# Editing a nanobody against Vivid PAS protein VVD

The target is the Vivid PAS protein VVD from *Drepanopeziza brunnea* f. sp. 'multigermtubi'.

Target sequence: MNGYPSENQQRNLQQPFFEMQDAAAAGGQYGGDSNIFSQIKDLYAPSGIDVLNILLAVKCRPNPQIDIGNIDSGVALVLCDADDLDNPIVYCSEPFMSLTGYDSADIIGKNCRFLQHPPGQKCADRDIISTNSAARRKVKHNNLHGMESQTRFVNFRIDGSRFNNILTLIPVHWEGRNYIVGLQADEGRIYR

Starting nanobody, numbered sequentially along the chain: EVQLAESGGGLVEPGGSLRLSCAASGRTFSNNILGWGRQAPGKQRELVATILSDGSTDYVDSVKGRFTISRDNAKNTVYLQMNSLKPEDTAVYYCNARTPAGGGGLYDSWGQGTQVTVSS

All structures and binding effects here are model predictions, so experiments might show something different.

## Variant 1

I33Y, D54Y and R98D together are predicted to impair binding severely. In the starting design, I33 in CDR1 rests against the target's Q150, D54 in CDR2 forms a salt bridge with its K138, and R98 in CDR3 grazes its E187. The variant cannot be placed reliably, so its contacts are unknown. Plausibly, losing the salt bridge and putting an acid near E187 both cost something. The starting design remains the incumbent.

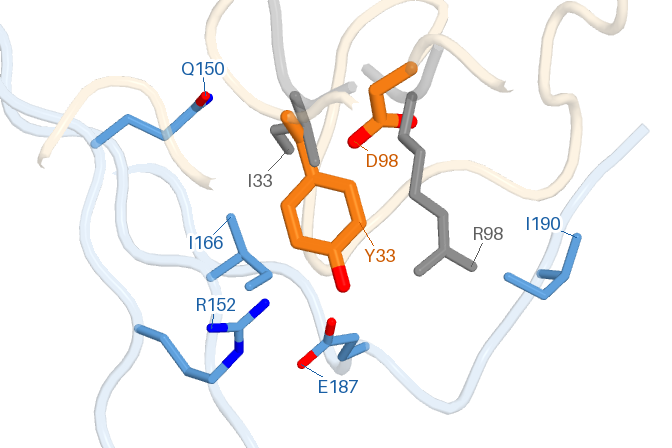
I33Y and R98D, laid onto the earlier pose near target Q150, R152, I166, E187 and I190, with old side chains gray, new ones orange and target residues blue. Dashes in these pictures mark polar contacts in a single prediction; some don't hold up in repeat predictions, and the text doesn't count them.

## Variant 2

With F29A, L52V and G102V, predicted affinity decreases. Position 29 in CDR1 makes no stable contact either way. In CDR2, V52 keeps the leucine's contacts with target T151 and R152 and adds Q150, while V102 in CDR3 settles against target G74. However, the binder's T99 and P100 come away from target G69 and I68. A branched valine may restrict a loop that glycine left flexible. The edits are dropped.

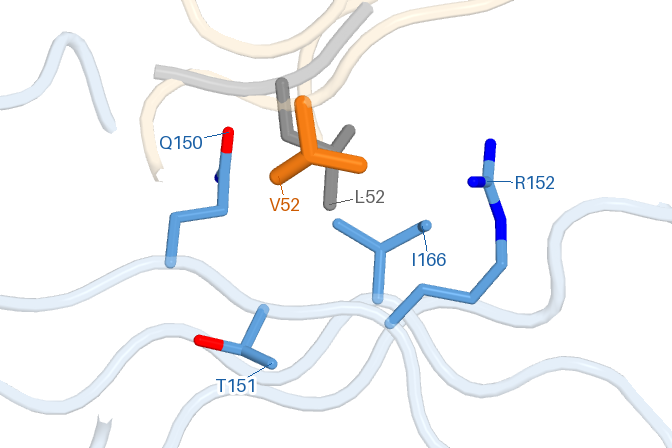
L52V beside target Q150, T151, R152 and I166.

## Variant 3

The pair D54H and T99I is predicted to weaken binding. Histidine gives up the salt bridge to target K138 and only brushes other residues, including N142 and Q150. In CDR3, T99 lies against target G69, whereas I99 finds no lasting partner. Both positions lose a contact, so either could be responsible. The incumbent stays.

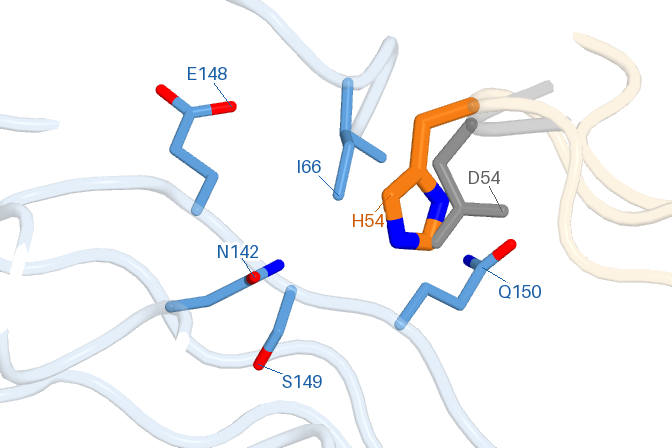
D54H near target I66, N142, E148, S149 and Q150, with the old binder laid onto the new pose.

## Variant 4

Combining D54K, S56N and G103M is predicted to diminish binding sharply. K54 leaves the like-charged target K138 for I66 and a hydrogen bond with Q65. Its CDR2 neighbor N56 now touches K138 and bonds to the target backbone at Q150.

In CDR3, G103 uses its backbone to hydrogen-bond with target G74, R189 and Y191. M103 reaches target P95 but loses the Y191 bond, and the binder's contacts with I68 and G69 also disappear. The new interactions apparently cannot replace the old ones, and none of the edits is kept.

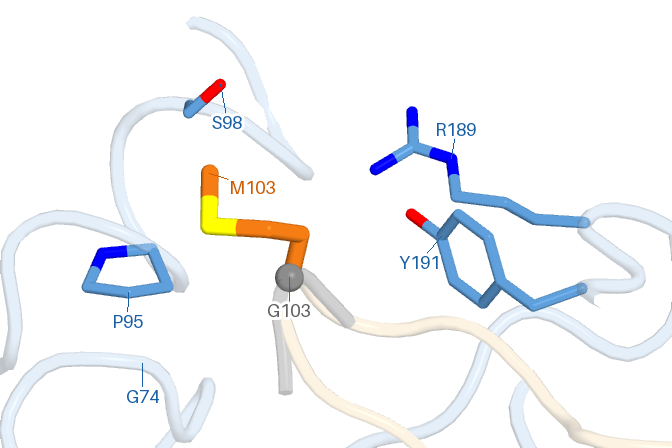
G103M among target G74, P95, S98, R189 and Y191.

## Variant 5

G105N and Y107W, both in CDR3, are predicted to be harmful. N105 sits against target R189 and Y191, which the glycine only skims, and W107 retains the tyrosine's contacts with Y191 and R192. Earlier in the loop, though, T99 and P100 lose target G69 and I68. Extra bulk at one end of CDR3 may displace the other. The incumbent is unchanged.

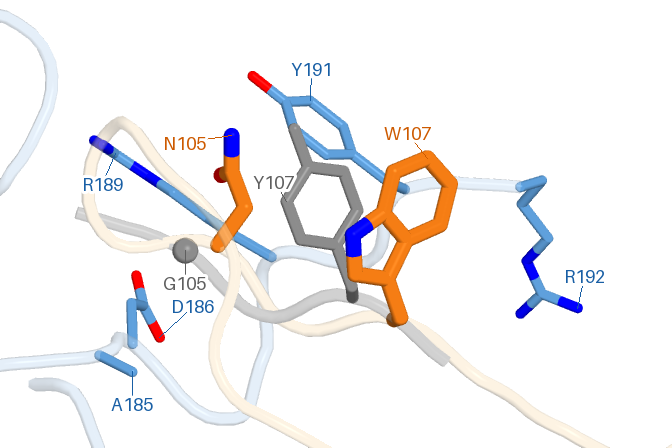
G105N and Y107W beside target A185, D186, R189, Y191 and R192.

## Variant 6

Predicted affinity decreases steeply with N32L, A101P and Y107F. In the incumbent, N32 in CDR1 meets target D67, while A101 and Y107 both touch target Y191. No trustworthy pose emerges for the variant, so only chemistry can suggest reasons: leucine offers an aspartate no polar partner, and proline directly after P100 would stiffen CDR3. The variant is set aside.

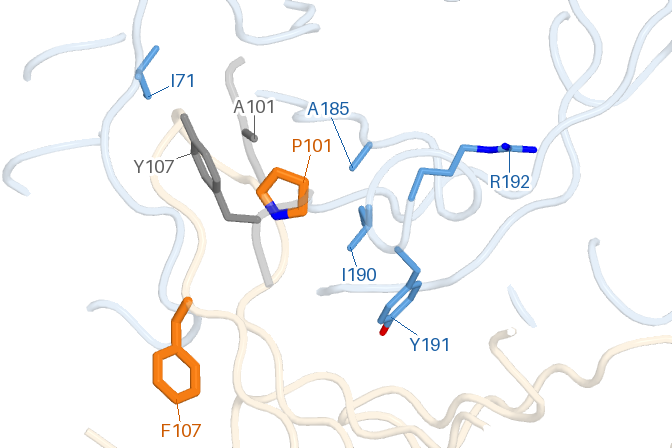
A101P and Y107F with target I71, A185, I190, Y191 and R192.

## Variant 7

Introducing S30R and S56R is predicted to impair binding. Position 30 in CDR1 stays clear of the target. S56 lies at the fringe of target K138 and R152, and R56 makes only glancing contacts around A134 and T151. The binder also loses D54's salt bridge and T99's contact with G69. An added positive charge may disturb the pairing at this basic patch. Neither arginine is retained.

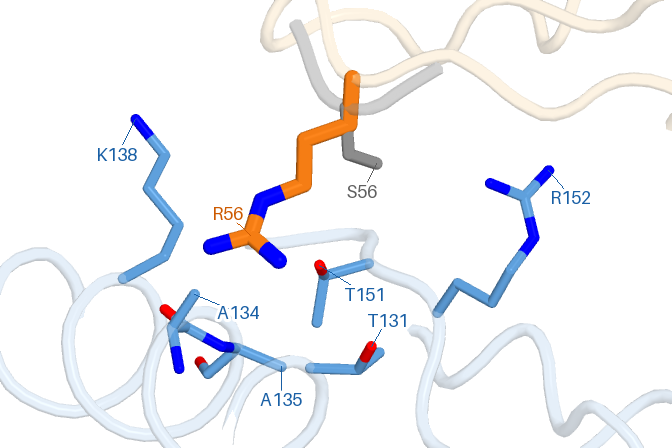
S56R near target T131, A134, A135, K138, T151 and R152.

## Variant 8

The edits F29W, D58T and G105Q are predicted to weaken binding. W29, like the phenylalanine, has no steady partner. T58 in CDR2 removes a negative charge near target E187 and touches R152, and Q105 leans on target Y191. Yet the binder's I33, T99 and P100 lose target Q150, G69 and I68. As in variant 5, a side chain at 105 accompanies a loosening of early CDR3, although neither variant isolates it. The incumbent stands.

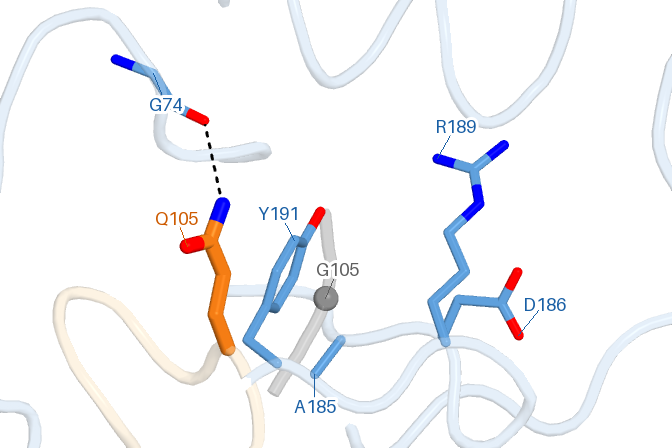
G105Q beside target G74, A185, D186, R189 and Y191.

## Variant 9

N32S with L106F is predicted to diminish binding. The shorter S32 hardly reaches target D67. In CDR3, L106 nestles against target A185, E187 and I190 while its backbone hydrogen-bonds to the backbone of R189 and Y191. F106 gains I166 and D186 but loses I190 and those backbone bonds, suggesting that the ring pushes the loop out of position. Both edits are discarded.

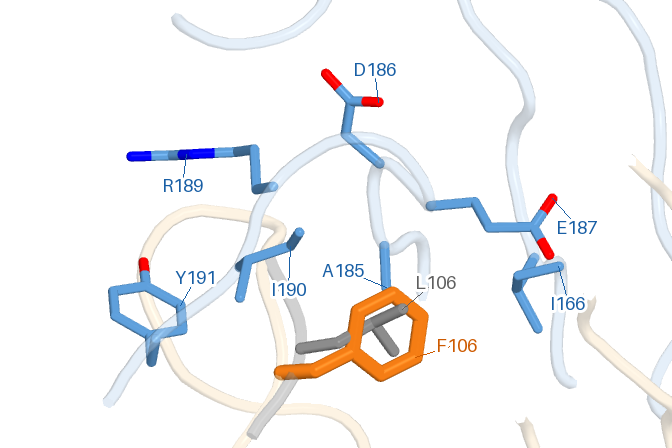
L106F among target I166, A185, D186, E187, R189, I190 and Y191.

## Variant 10

Together, N31D, G102L and G103A are predicted to be very harmful. D31 in CDR1 moves closer to target I66 and D67, bringing acid against acid. L102 only grazes target V75, and A103 loses the glycine's hydrogen bonds to G74, R189 and Y191. Contacts with target I68 and G69 and the K138 salt bridge go too. Considering variant 4 as well, this turn of CDR3 probably depends on glycine's small size and flexibility. The starting design is still the incumbent.

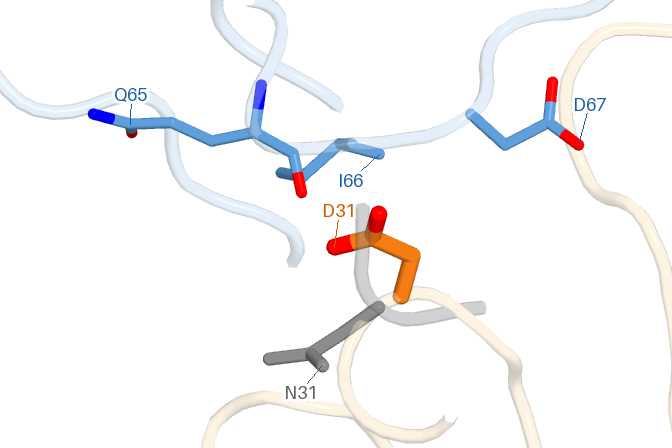
N31D next to target Q65, I66 and D67.

## Variant 11

S53T and Y107R are predicted to improve binding. T53 in CDR2, like the serine, just brushes target I66 and Q150. R107 keeps contact with target Y191 but not R192, and the binder's T50 loses its hydrogen bond to R152. These contacts do not explain the gain, and neither edit can be credited alone. This variant becomes the incumbent, carrying both forward.

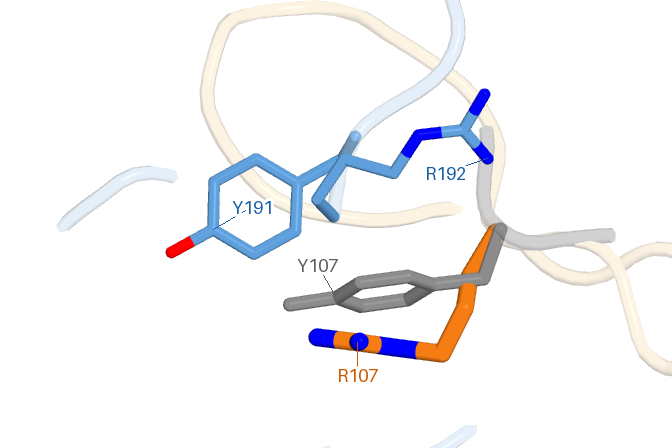
Y107R beside target Y191 and R192.

## Variant 12

With G104D, L106G and R107E, all in CDR3, predicted affinity decreases greatly. In the incumbent, G104 forms a backbone hydrogen bond with target D186, L106 engages the stretch from A185 to Y191, and R107 touches Y191. None of the replacements holds a stable contact. The pose shifts, and G103 loses its bond to target G74. Removing the leucine while adding acids near D186 and E187 likely unseats the loop. Variant 11 remains the incumbent.

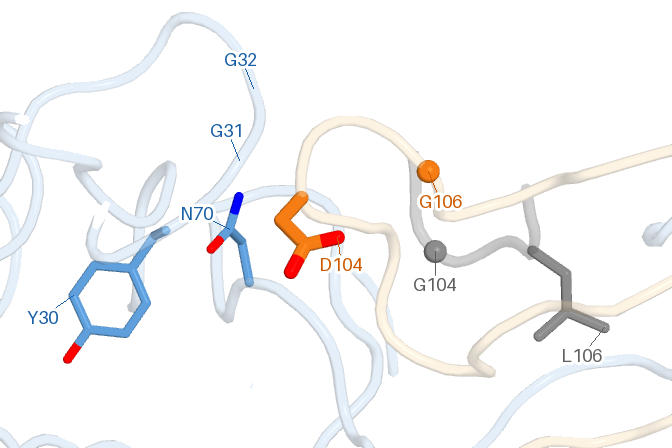
G104D and L106G with target Y30, G31, G32 and N70, the old binder laid onto the new pose.

## Variant 13

N31T, N32R and P100I are predicted to boost binding. T31 preserves what N31 does in the incumbent, lying along target Q65, I66 and D67 with a backbone bond to D67. R32 adds a salt bridge to that aspartate. I100 keeps the proline's contact with target I68 and also reaches L183. Elsewhere, T50 regains its bond to target R152, while D54 and T99 lose some close contacts.

Charge pairing and wider hydrophobic contact are both plausible causes, but they are not tested separately. All three edits join the incumbent.

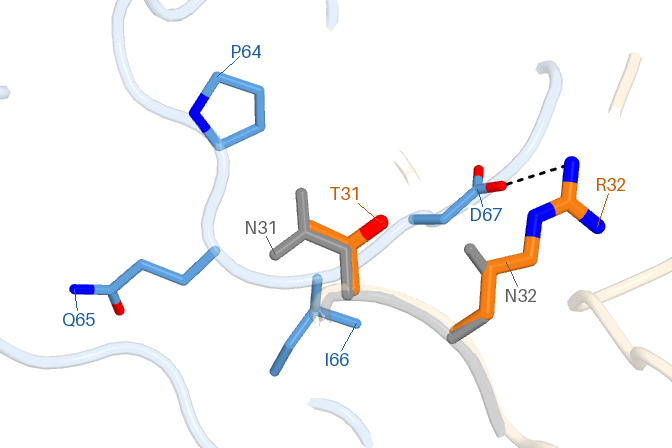
N31T and N32R along target P64, Q65, I66 and D67.

## Variant 14

D58S and R98Q leave predicted affinity about the same. S58 removes the like-charge pairing with target E187, while Q98 gives up the arginine's faint contact with that same glutamate. The binder's T99 gains a hydrogen bond to the target backbone at D67, and R107 loses one at R192. The effects may be small or may cancel. Variant 13 stays the incumbent.

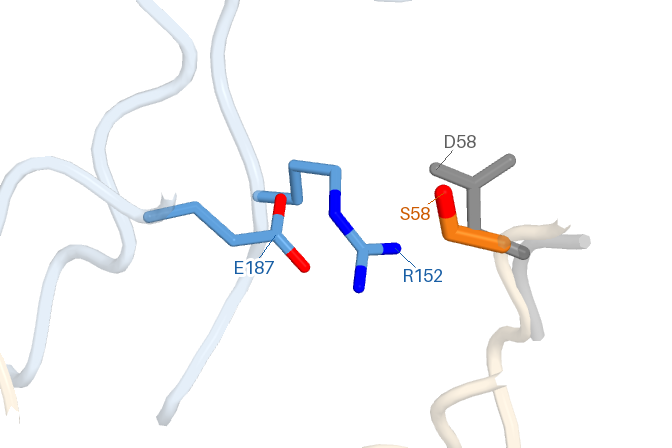
D58S near target R152 and E187.

## Variant 15

The combination of S56G and L106T is predicted to weaken binding. Position 56 remains at the margin of target K138 and R152. T106 keeps the backbone bonds to target R189 and Y191 but loses the leucine's contacts with A185, E187 and I190. This suggests that the side chain matters as well as the backbone, though S56G may contribute. Neither edit is adopted.

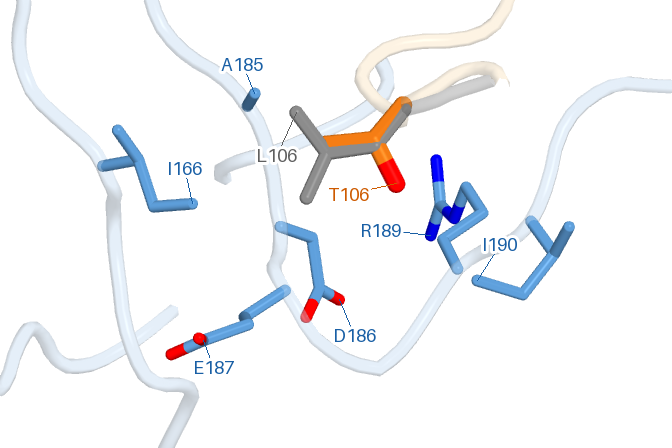
L106T among target I166, A185, D186, E187, R189 and I190.

## The final design

The best design overall is variant 13, which differs from the start by N31T, N32R, S53T, P100I and Y107R. Its modelled interface is confident, and its predicted binding is much stronger than the starting design's.

Final sequence: EVQLAESGGGLVEPGGSLRLSCAASGRTFSTRILGWGRQAPGKQRELVATILTDGSTDYVDSVKGRFTISRDNAKNTVYLQMNSLKPEDTAVYYCNARTIAGGGGLRDSWGQGTQVTVSS

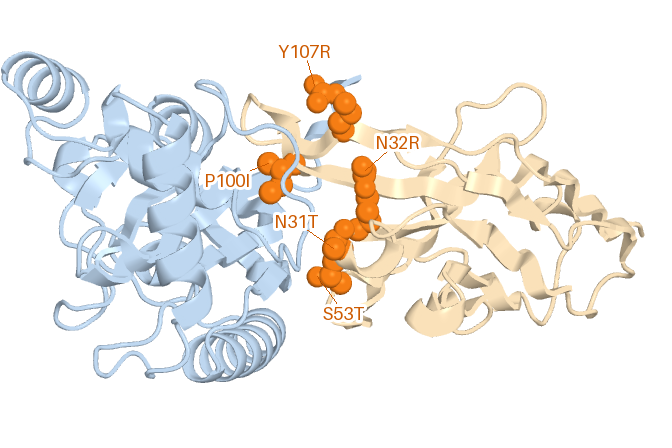
The whole final complex, with the target pale blue, the binder pale orange and side chains that differ from the start as orange spheres.

## What this target wants from a binder

The predictions favor a CDR3 whose backbone can bond to the target: G103 to G74, R189 and Y191, and G104 to D186. Leucine suits binder position 106, fitting against target A185, E187 and I190 while keeping its own backbone bonds. A hydrophobic I100 covers target I68 and L183, A101 touches Y191, and R107 lies against R192 and bonds to its backbone.

In the other loops, the predictions favor complementary charges, with the binder's R32 facing target D67 and its D54 facing K138. T31 follows the target from Q65 to D67, I33 meets Q150, L52 rests on T151, R152 and I166, and T50 hydrogen-bonds to R152.

The predictions disfavor variants that replace the CDR3 glycines, exchange L106 for an aromatic or smaller residue, remove the acid at 54, or bring new like charges near target K138, D67 or E187. Because every variant combines edits, these preferences are inferred from patterns and are not established for any single residue.